# An antibody interface with a DUF507 protein

Target sequence: MRVPKSWLPIIAKKIVSRIVSGGLVESKVPINELFRQTEALLYDELTVEDRLADEVRQILKSFDGEIERKRLDYKALFDMTKRRLIKERNIVI

Starting antibody Fv: VH: EVQLQQSGAELVKPGASVKLSCTASGFTFTDAEMHWVKQRPEQGLEWIGRIYPRNGELRYDPKFQGKATITADTSSNSAYLQVSSLTSEDTAVYYCARDGNRIVGMDYWGQGTSVTVSS VL: DIQMTQTTSSLSASLGDRVTISCRASQDIIDLLNWYQQKPDGTVKLLIYYADDLYSGVPSRFSGSGSGTDYSLTISNLEQEDVATYFCQQTLMIPSTFGGGTKLEIK

Folding the sequences together gives this model.
């Protein structure tokens, strides 16, 4: 994750505060719930690359025997698979 | 700015060993793999191997196993190539190159080190 | 090992021309192919990776194409600075291997 997890509450508070004090929305939920939802969205967005890397490792795990037997370059396959998933899913990293 | 500075030209005798250096700057040395490539006169490029400086993981072309030794020193941001039992076939220009984690290619190359083996 | 073949070892063209350099792999390399430029002074630069992705800072007159075993580098609007030897590289299997190179000269 690109930022420390401890910064997420601080960033979320700044975002929620700016939106609410600017009068851009009328909150239909308590302000604490809006803060928690914003923090969760930030966490999900900031961890997408880590989750993608884990997914690629899982995809390649089923090919471990073939990779070793054929002397395939795991790093090359990992990077290629990750790149294809980013393109297919329109992930912004 | 990413730079790979290689050691100077070497004139060595058959049977000796040579150790070439490649010093990195402008990036986090432990985040990239370092490759070594050999180019003989009028020949193509030959991949020798690579090292991941973070953990020392090595890969070699089997043809260079026992002939070449790749090491890295994270304290000096340097990779090394030692070529042993030198013969005339080891006369070449040797390049180091960086391969970043998000690129499956050697995106920055050193200037090359000329090694001449003569009796 | 995977053999990479560049059948044209030398190519001569005029300024402004469009040239195509071919590279063939001895087996399917699933687009794990790079192109490099080596200038006469020995300077080497990455041009293309993943067969058709342009490396940052490389002029758009360079492009890559192909799939499977057959790949190409195209240089449009040839300039004097493009005088170099061009190498393809496969990264699917260890050891990684290069084509023999194609030397480009300007008439």
């Amino acid at each position: 994750m690109r930022v420390p997890k401890s910064w997420l509450p601080i960033i979320a508070k700044k975002i929620v505060s700016r939106i609410v004090s600017g009068g851009l929305v009328e909150s239909k939920v308590p302000i604490n719930e809006l803060f928690r939802q914003t923090e969760a969205l930030l966490y999900d967005e900031l961890t997408v690359e880590d989750r993608l890397a884990d997914e690629v490792r899982q995809i390649l795990k089923s090919f471990d025997g073939e990779i070793e037997r054929k002397r395939l370059d795991y790093k090359a396959l990992f990077d290629m698979t990750k790149r294809r998933l980013i393109k297919e899913r329109n992930i912004v990293i | 700015e990413v730079q790979l500075q290689q050691s100077g030209a070497e004139l060595v005798k058959p049977g000796a060993s040579v150790k070439l250096s490649c010093t990195a700057s402008g990036f986090t040395f432990t985040d990239a793999e370092m490759h070594w490539v050999k180019q003989r006169p009028e020949q193509g490029l030959e991949w020798i191997g690579r090292i991941y400086p973070r953990n020392g993981e090595l890969r070699y072309d089997p043809k260079f196993q026992g002939k070449a030794t790749i090491t890295a020193d994270t304290s000096s941001n340097s990779a090394y190539l030692q070529v042993s039992s030198l013969t005339s076939e080891d006369t070449a220009v040797y390049y180091c190159a960086r391969d970043g984690n998000r690129i499956v290619g050697m995106d920055y190359w050193g200037q090359g080190t000329s090694v001449t083996v003569s009796s | 090992d995977i053999q990479m073949t560049q059948t044209t070892s030398s190519l001569s063209a005029s300024l402004g021309d469009r040239v195509t350099i071919s590279c063939r792999a001895s087996q399917d390399i699933i687009d794990l192919l790079n192109w490099y430029q080596q200038k006469p002074d020995g300077t080497v630069k990455l041009l293309i990776y993943y067969a058709d992705d342009l490396y940052s800072g490389v002029p758009s007159r360079f492009s890559g194409s192909g799939s499977g075993t057959d790949y190409s580098l195209t240089i449009s609007n040839l300039e004097q600075e493009d005088v170099a030897t061009y190498f393809c590289q496969q990264t699917l299997m260890i050891p990684s291997t290069f084509g023999g190179g194609t030397k480009l000269e300007i008439k």

The target is a DUF507-containing protein from Nitrospirota, or possibly one domain of it. The site centres on a loop, Arg71 to Asp73, and the helix that follows, Lys75 to Lys87. Antibody residues are always marked heavy or light, and unmarked residues are the target's. Numbering is sequential along each chain, not by an antibody scheme.

At the start, heavy Glu33 and heavy Asp99 form salt bridges with Lys75, and heavy Arg50 with Asp73. Light CDR-L3 lies along the loop, while the other light-chain CDRs meet the helix around Met80. All structures and binding changes here are computed by a model, and none is measured.

## The loop and Lys75

Step 1, heavy R50H + G100R with light M93R + I94E, gives a large predicted loss against the starting design. The model cannot place the variant confidently. The replacements remove the arginine paired with Asp73 and put charges where hydrophobic side chains lay against Leu72 and Asp73; either could be costly.

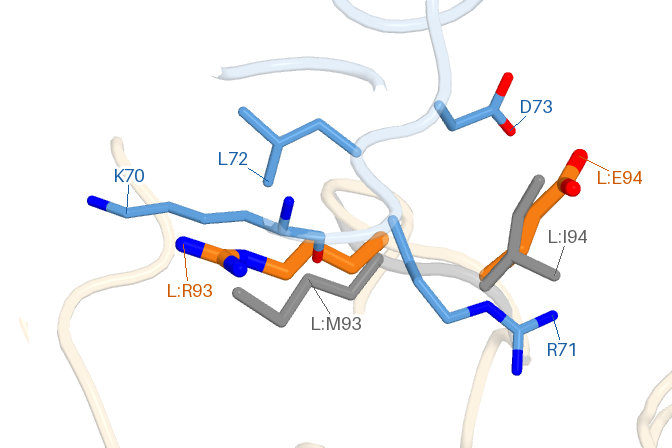
Light M93R + I94E laid onto the earlier pose near Arg71, Leu72 and Asp73, with old side chains gray, new ones orange and target residues blue. Only one of the repeated predictions is pictured each time, with dashes for its possible hydrogen bonds; some don't hold up in repeat predictions, and the text doesn't count them.

Step 2 combines heavy R50G + N101D with light Y50F + T91N, and the predicted loss is again large. No reliable pose emerges. Glycine cannot pair with Asp73, and phenylalanine lacks the hydroxyl with which light Tyr50 bonds to the backbone of Asp79. The starting design remains the current lead.

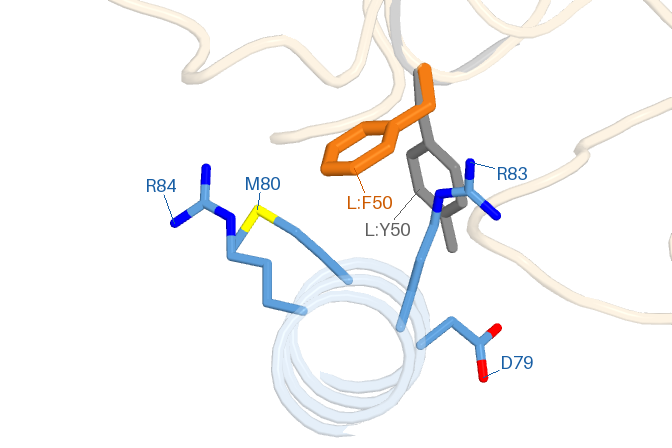
Light Y50F laid onto the earlier pose beside Asp79, Met80, Arg83 and Arg84.

In step 3, heavy E33Y + N101S with light D52Y brings a predicted gain and becomes the current lead. Heavy Tyr33 gives up the salt bridge to Lys75 but still packs against it, and heavy Arg50 now does too. An aromatic ring may suit the lysine's long carbon chain. Heavy Ser101 only grazes Asp79 and light Tyr52 has no lasting contact, though neither can be ruled out as a contributor.

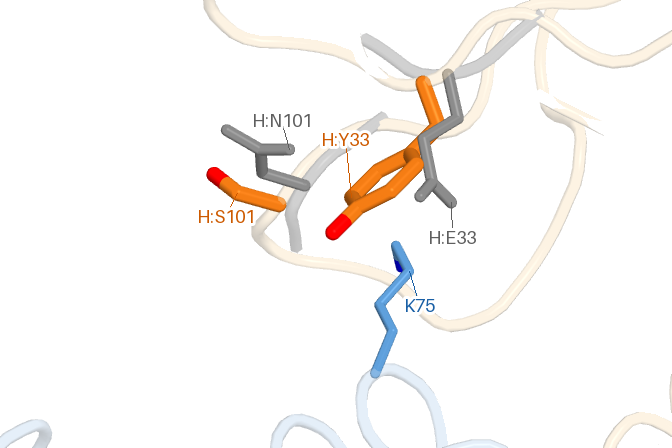
Heavy E33Y + N101S with Lys75.

Step 4, light I94F alone, yields a predicted gain and is carried forward. Both hydrogen bonds to Arg71 survive, and packing extends from Asp73 to Arg71 and Leu72. The broader ring probably covers the loop better. Nearby, the backbone of heavy Gly100 gains a bond to Lys75, while heavy Arg50 stops packing on that lysine.

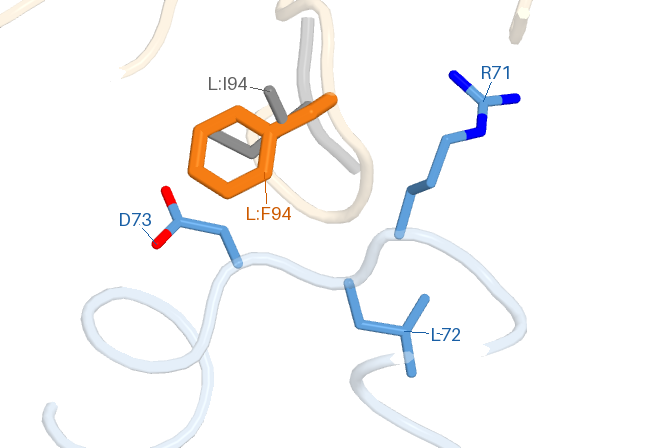
Light I94F against Arg71, Leu72 and Asp73.

## The helix face and its borders

Step 5 tries heavy S101F with light L32F + D53I + L92F, for a large predicted loss. The variant has no dependable pose. Three new rings may crowd the interface, and isoleucine cannot keep the salt bridges from light Asp53 to Arg83 and Lys87.

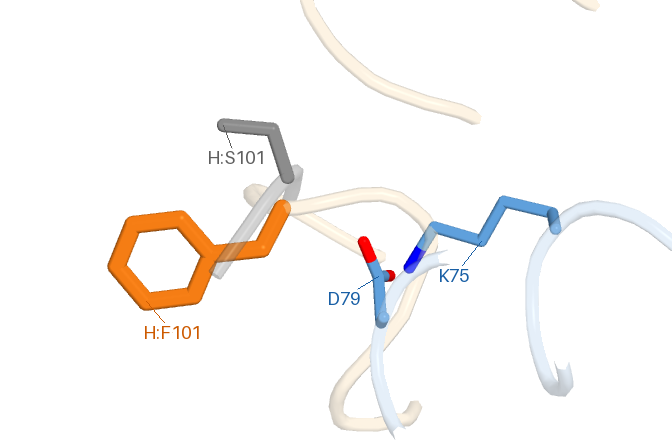
Heavy S101F laid onto the earlier pose near Lys75 and Asp79.

With heavy L58T + V104G + G105P and light M93Q, step 6 makes a predicted gain and becomes the current lead. Light Gln93 keeps methionine's packing on Arg71 and Leu72, and its amide adds a hydrogen bond to the backbone of Lys70. Heavy position 104 loses its hold on Ala76 and Asp79, and none of the three new heavy residues makes steady contact.

Elsewhere, light Asp31 forms a salt bridge with Arg84, the backbone of light Tyr50 bonds to that arginine, and light Leu32 reaches Leu77. Two heavy-chain backbone bonds to Lys75 disappear, as does the packing of light Ile30 on Met80. The antibody seems to settle differently, and no single replacement can take the credit.

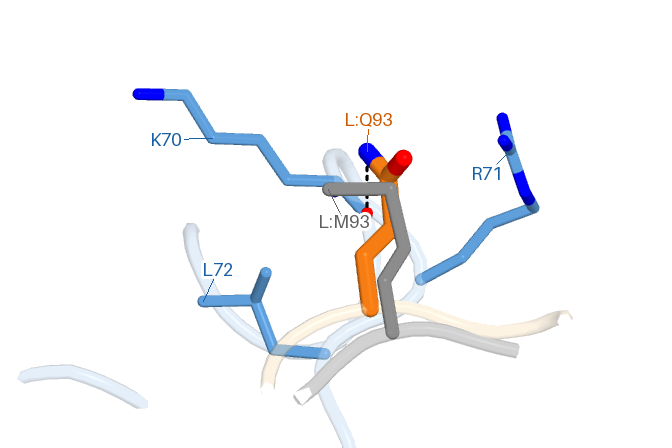
Light M93Q beside Lys70, Arg71 and Leu72.

Step 7, heavy G100E with light I30V + Y50L + D53L, produces a predicted loss. Light Leu53 only brushes Arg83, where aspartate made two salt bridges. Light Leu50 keeps Met80 and Arg83 but lets go of Asp79 and Arg84. New packing by light Val30 on Met80 and light Tyr49 on Arg83 apparently does not compensate.

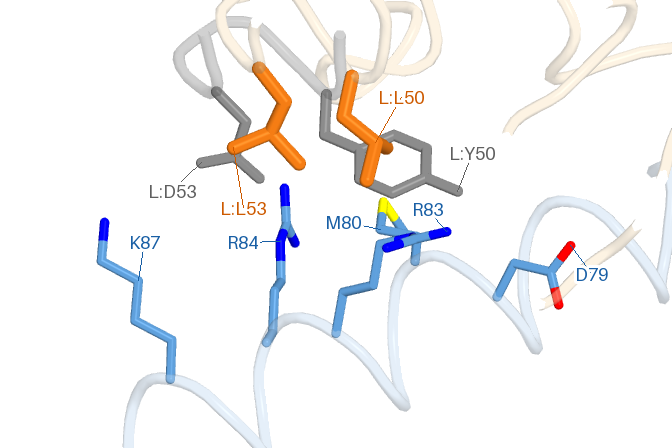
Light Y50L + D53L among Asp79, Met80, Arg83, Arg84 and Lys87.

For step 8, heavy Y33D with light D31Y + Y49L, the model predicts a large loss. It finds no convincing pose. Removing both the ring on Lys75 and the acid paired with Arg84 may weaken two separate parts of the interface.

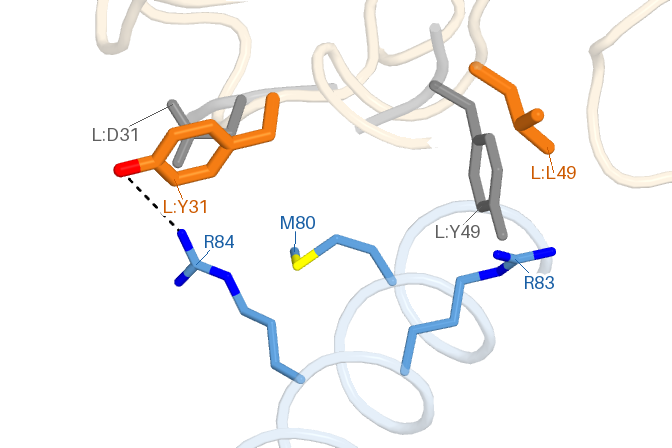
Light D31Y + Y49L near Met80, Arg83 and Arg84.

Step 9 joins heavy S101G to light Y49Q + Y50T + L92R and ends in a predicted loss. Light Gln49 and light Thr50 each hydrogen-bond to Arg83, but the threonine drops tyrosine's packing on Asp79 and Arg83. Light Arg92 loses Leu77 and brings a positive charge close to Lys70. Lost packing and repulsion may outweigh the added bonds.

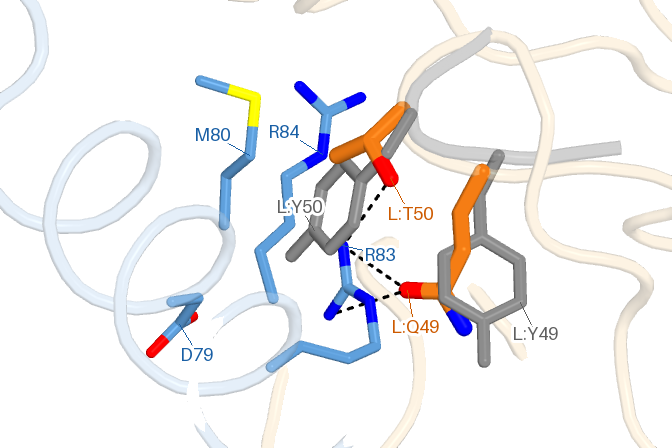
Light Y50T + Y49Q beside Asp79, Met80, Arg83 and Arg84.

A combination of heavy Y33N + D99N and light L92V, step 10, results in a large predicted loss. Its placement is uncertain. Lys75 is deprived of both its aromatic neighbour and its salt-bridge partner, a plausible cause, although the shorter light Val92 may also matter.

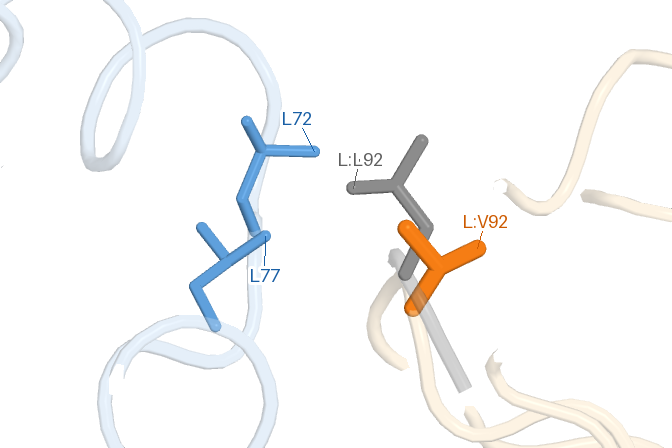
Light L92V with Leu72 and Leu77.

Step 11, heavy Y33W + R59V with light Y50I, leaves predicted binding about unchanged, so the current lead stays. Heavy Trp33 packs on Lys75 as tyrosine does, and heavy position 59 loses only a glancing contact with Arg71. Light Ile50 trades packing on Asp79 for Arg84 and keeps its backbone bond. In this combination, at least, light position 50 needs no ring.

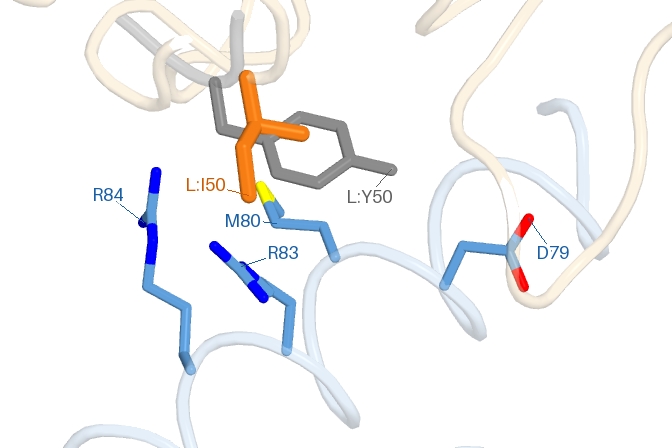
Light Y50I against Asp79, Met80, Arg83 and Arg84.

## Around Asp73 and the neighbouring hydrophobic residues

Step 12, heavy S101R with light L92E + F94Y, shows a large predicted loss. With no trustworthy pose, the cause stays open. Glutamate would put a charge between Leu72 and Leu77, near the acidic Asp73, and tyrosine would add a hydroxyl to a ring already fitted against the loop.

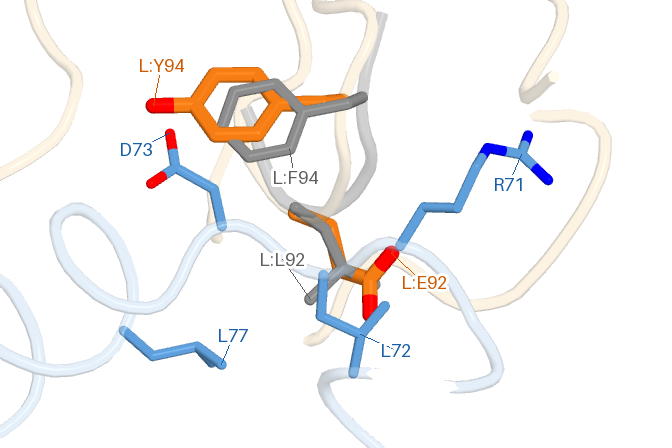
Light F94Y + L92E laid onto the earlier pose near Arg71, Leu72, Asp73 and Leu77.

Light L92I, step 13, makes little predicted difference and is not kept. Packing on Leu72 and Leu77 disappears, as does a salt bridge from heavy Arg102 to Glu49, yet the backbone-to-backbone bond with Asp73 holds. The lost contacts appear to contribute little.

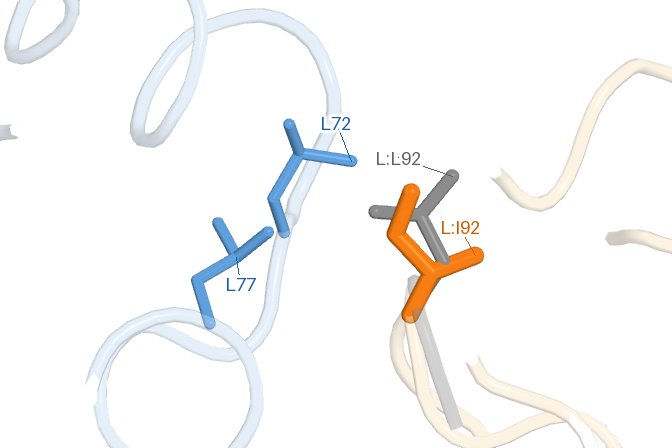
Light L92I with Leu72 and Leu77.

Step 14 makes the single replacement heavy R50L, at a predicted loss. Arginine's salt bridge with Asp73 is gone, and the shorter, uncharged leucine finds no steady partner. This is the clearest evidence that the charge pair matters, and it may explain part of steps 1 and 2.

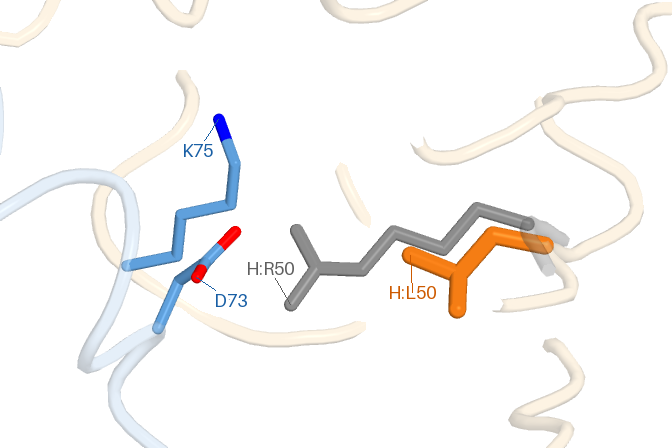
Heavy R50L near Asp73 and Lys75.

In step 15, light L32Y + Y49H + Y50W + F94M gives a predicted loss. Light Tyr32 and light Trp50 keep their predecessors' packing, but Arg84 loses its links to light positions 31 and 50. Light Met94 retains the bonds to Arg71 while packing only on Asp73, which undoes the coverage added in step 4. Both effects could contribute.

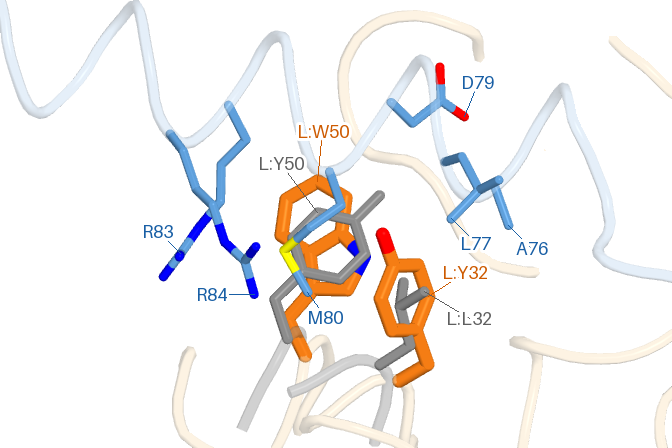
Light Y50W + L32Y beside Ala76, Leu77, Asp79, Met80, Arg83 and Arg84.

Step 16, heavy D99Y with light Y49E + Q93W + P95W, incurs a large predicted loss. The model settles on no clear pose. The acid paired with Lys75 and the amide bonded to Lys70 are both removed, and two tryptophans, one replacing a proline, may distort CDR-L3.

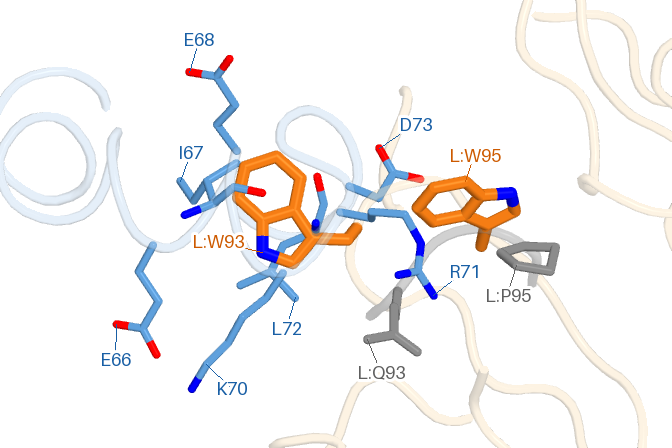
Light Q93W + P95W laid onto the earlier pose along Glu66 to Glu68 and Lys70 to Asp73.

Step 17, light L92H, is about neutral in predicted binding and is not adopted. Histidine keeps Leu72 and the backbone bond to Asp73 but loses Leu77. As in step 13, the exact packing here seems negotiable.

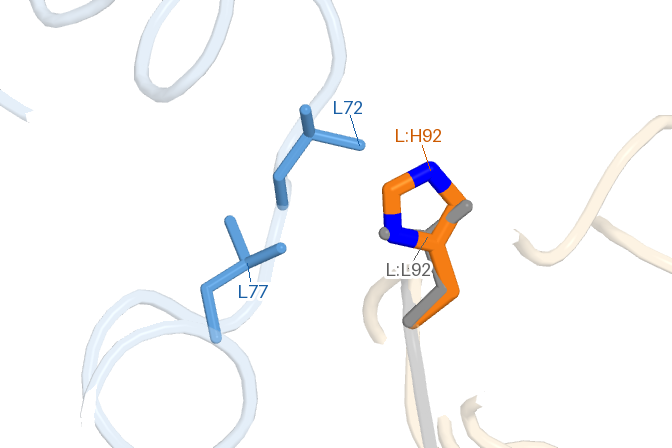
Light L92H with Leu72 and Leu77.

## The whole interface

The best design is the one from step 6, carrying heavy E33Y + L58T + N101S + V104G + G105P and light D52Y + M93Q + I94F. It shows a large predicted gain over the start, with moderate confidence in the modelled interface.

Final sequence: VH: EVQLQQSGAELVKPGASVKLSCTASGFTFTDAYMHWVKQRPEQGLEWIGRIYPRNGETRYDPKFQGKATITADTSSNSAYLQVSSLTSEDTAVYYCARDGSRIGPMDYWGQGTSVTVSS VL: DIQMTQTTSSLSASLGDRVTISCRASQDIIDLLNWYQQKPDGTVKLLIYYAYDLYSGVPSRFSGSGSGTDYSLTISNLEQEDVATYFCQQTLQFPSTFGGGTKLEIK

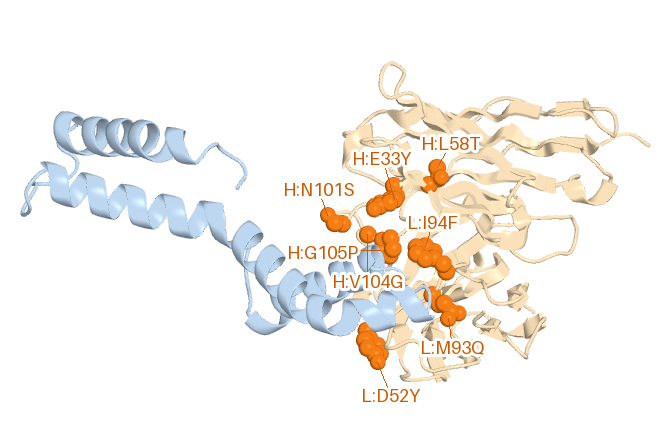
The final complex, with the target pale blue, the antibody pale orange and side chains that differ from the start as orange spheres.

On the target's loop, the predictions favor phenylalanine at light 94 and arginine at heavy 50 opposite Asp73, the two preferences shown by single replacements. Light 92 accepts leucine, isoleucine or histidine, each keeping the backbone bond to Asp73. Glutamine at light 93 offers both packing and a hydrogen bond.

The remaining preferences rest on combined changes. Lys75 appears to suit an aromatic ring at heavy 33 together with aspartate at heavy 99. The Met80 surface suits leucine at light 32 and tyrosine, or perhaps isoleucine, at light 50. Aspartates at light 31 and 53 complement Arg84, Arg83 and Lys87. The predictions argue against removing these acids or heavy Arg50, placing a charge at light 92, or crowding several new rings into the interface at once.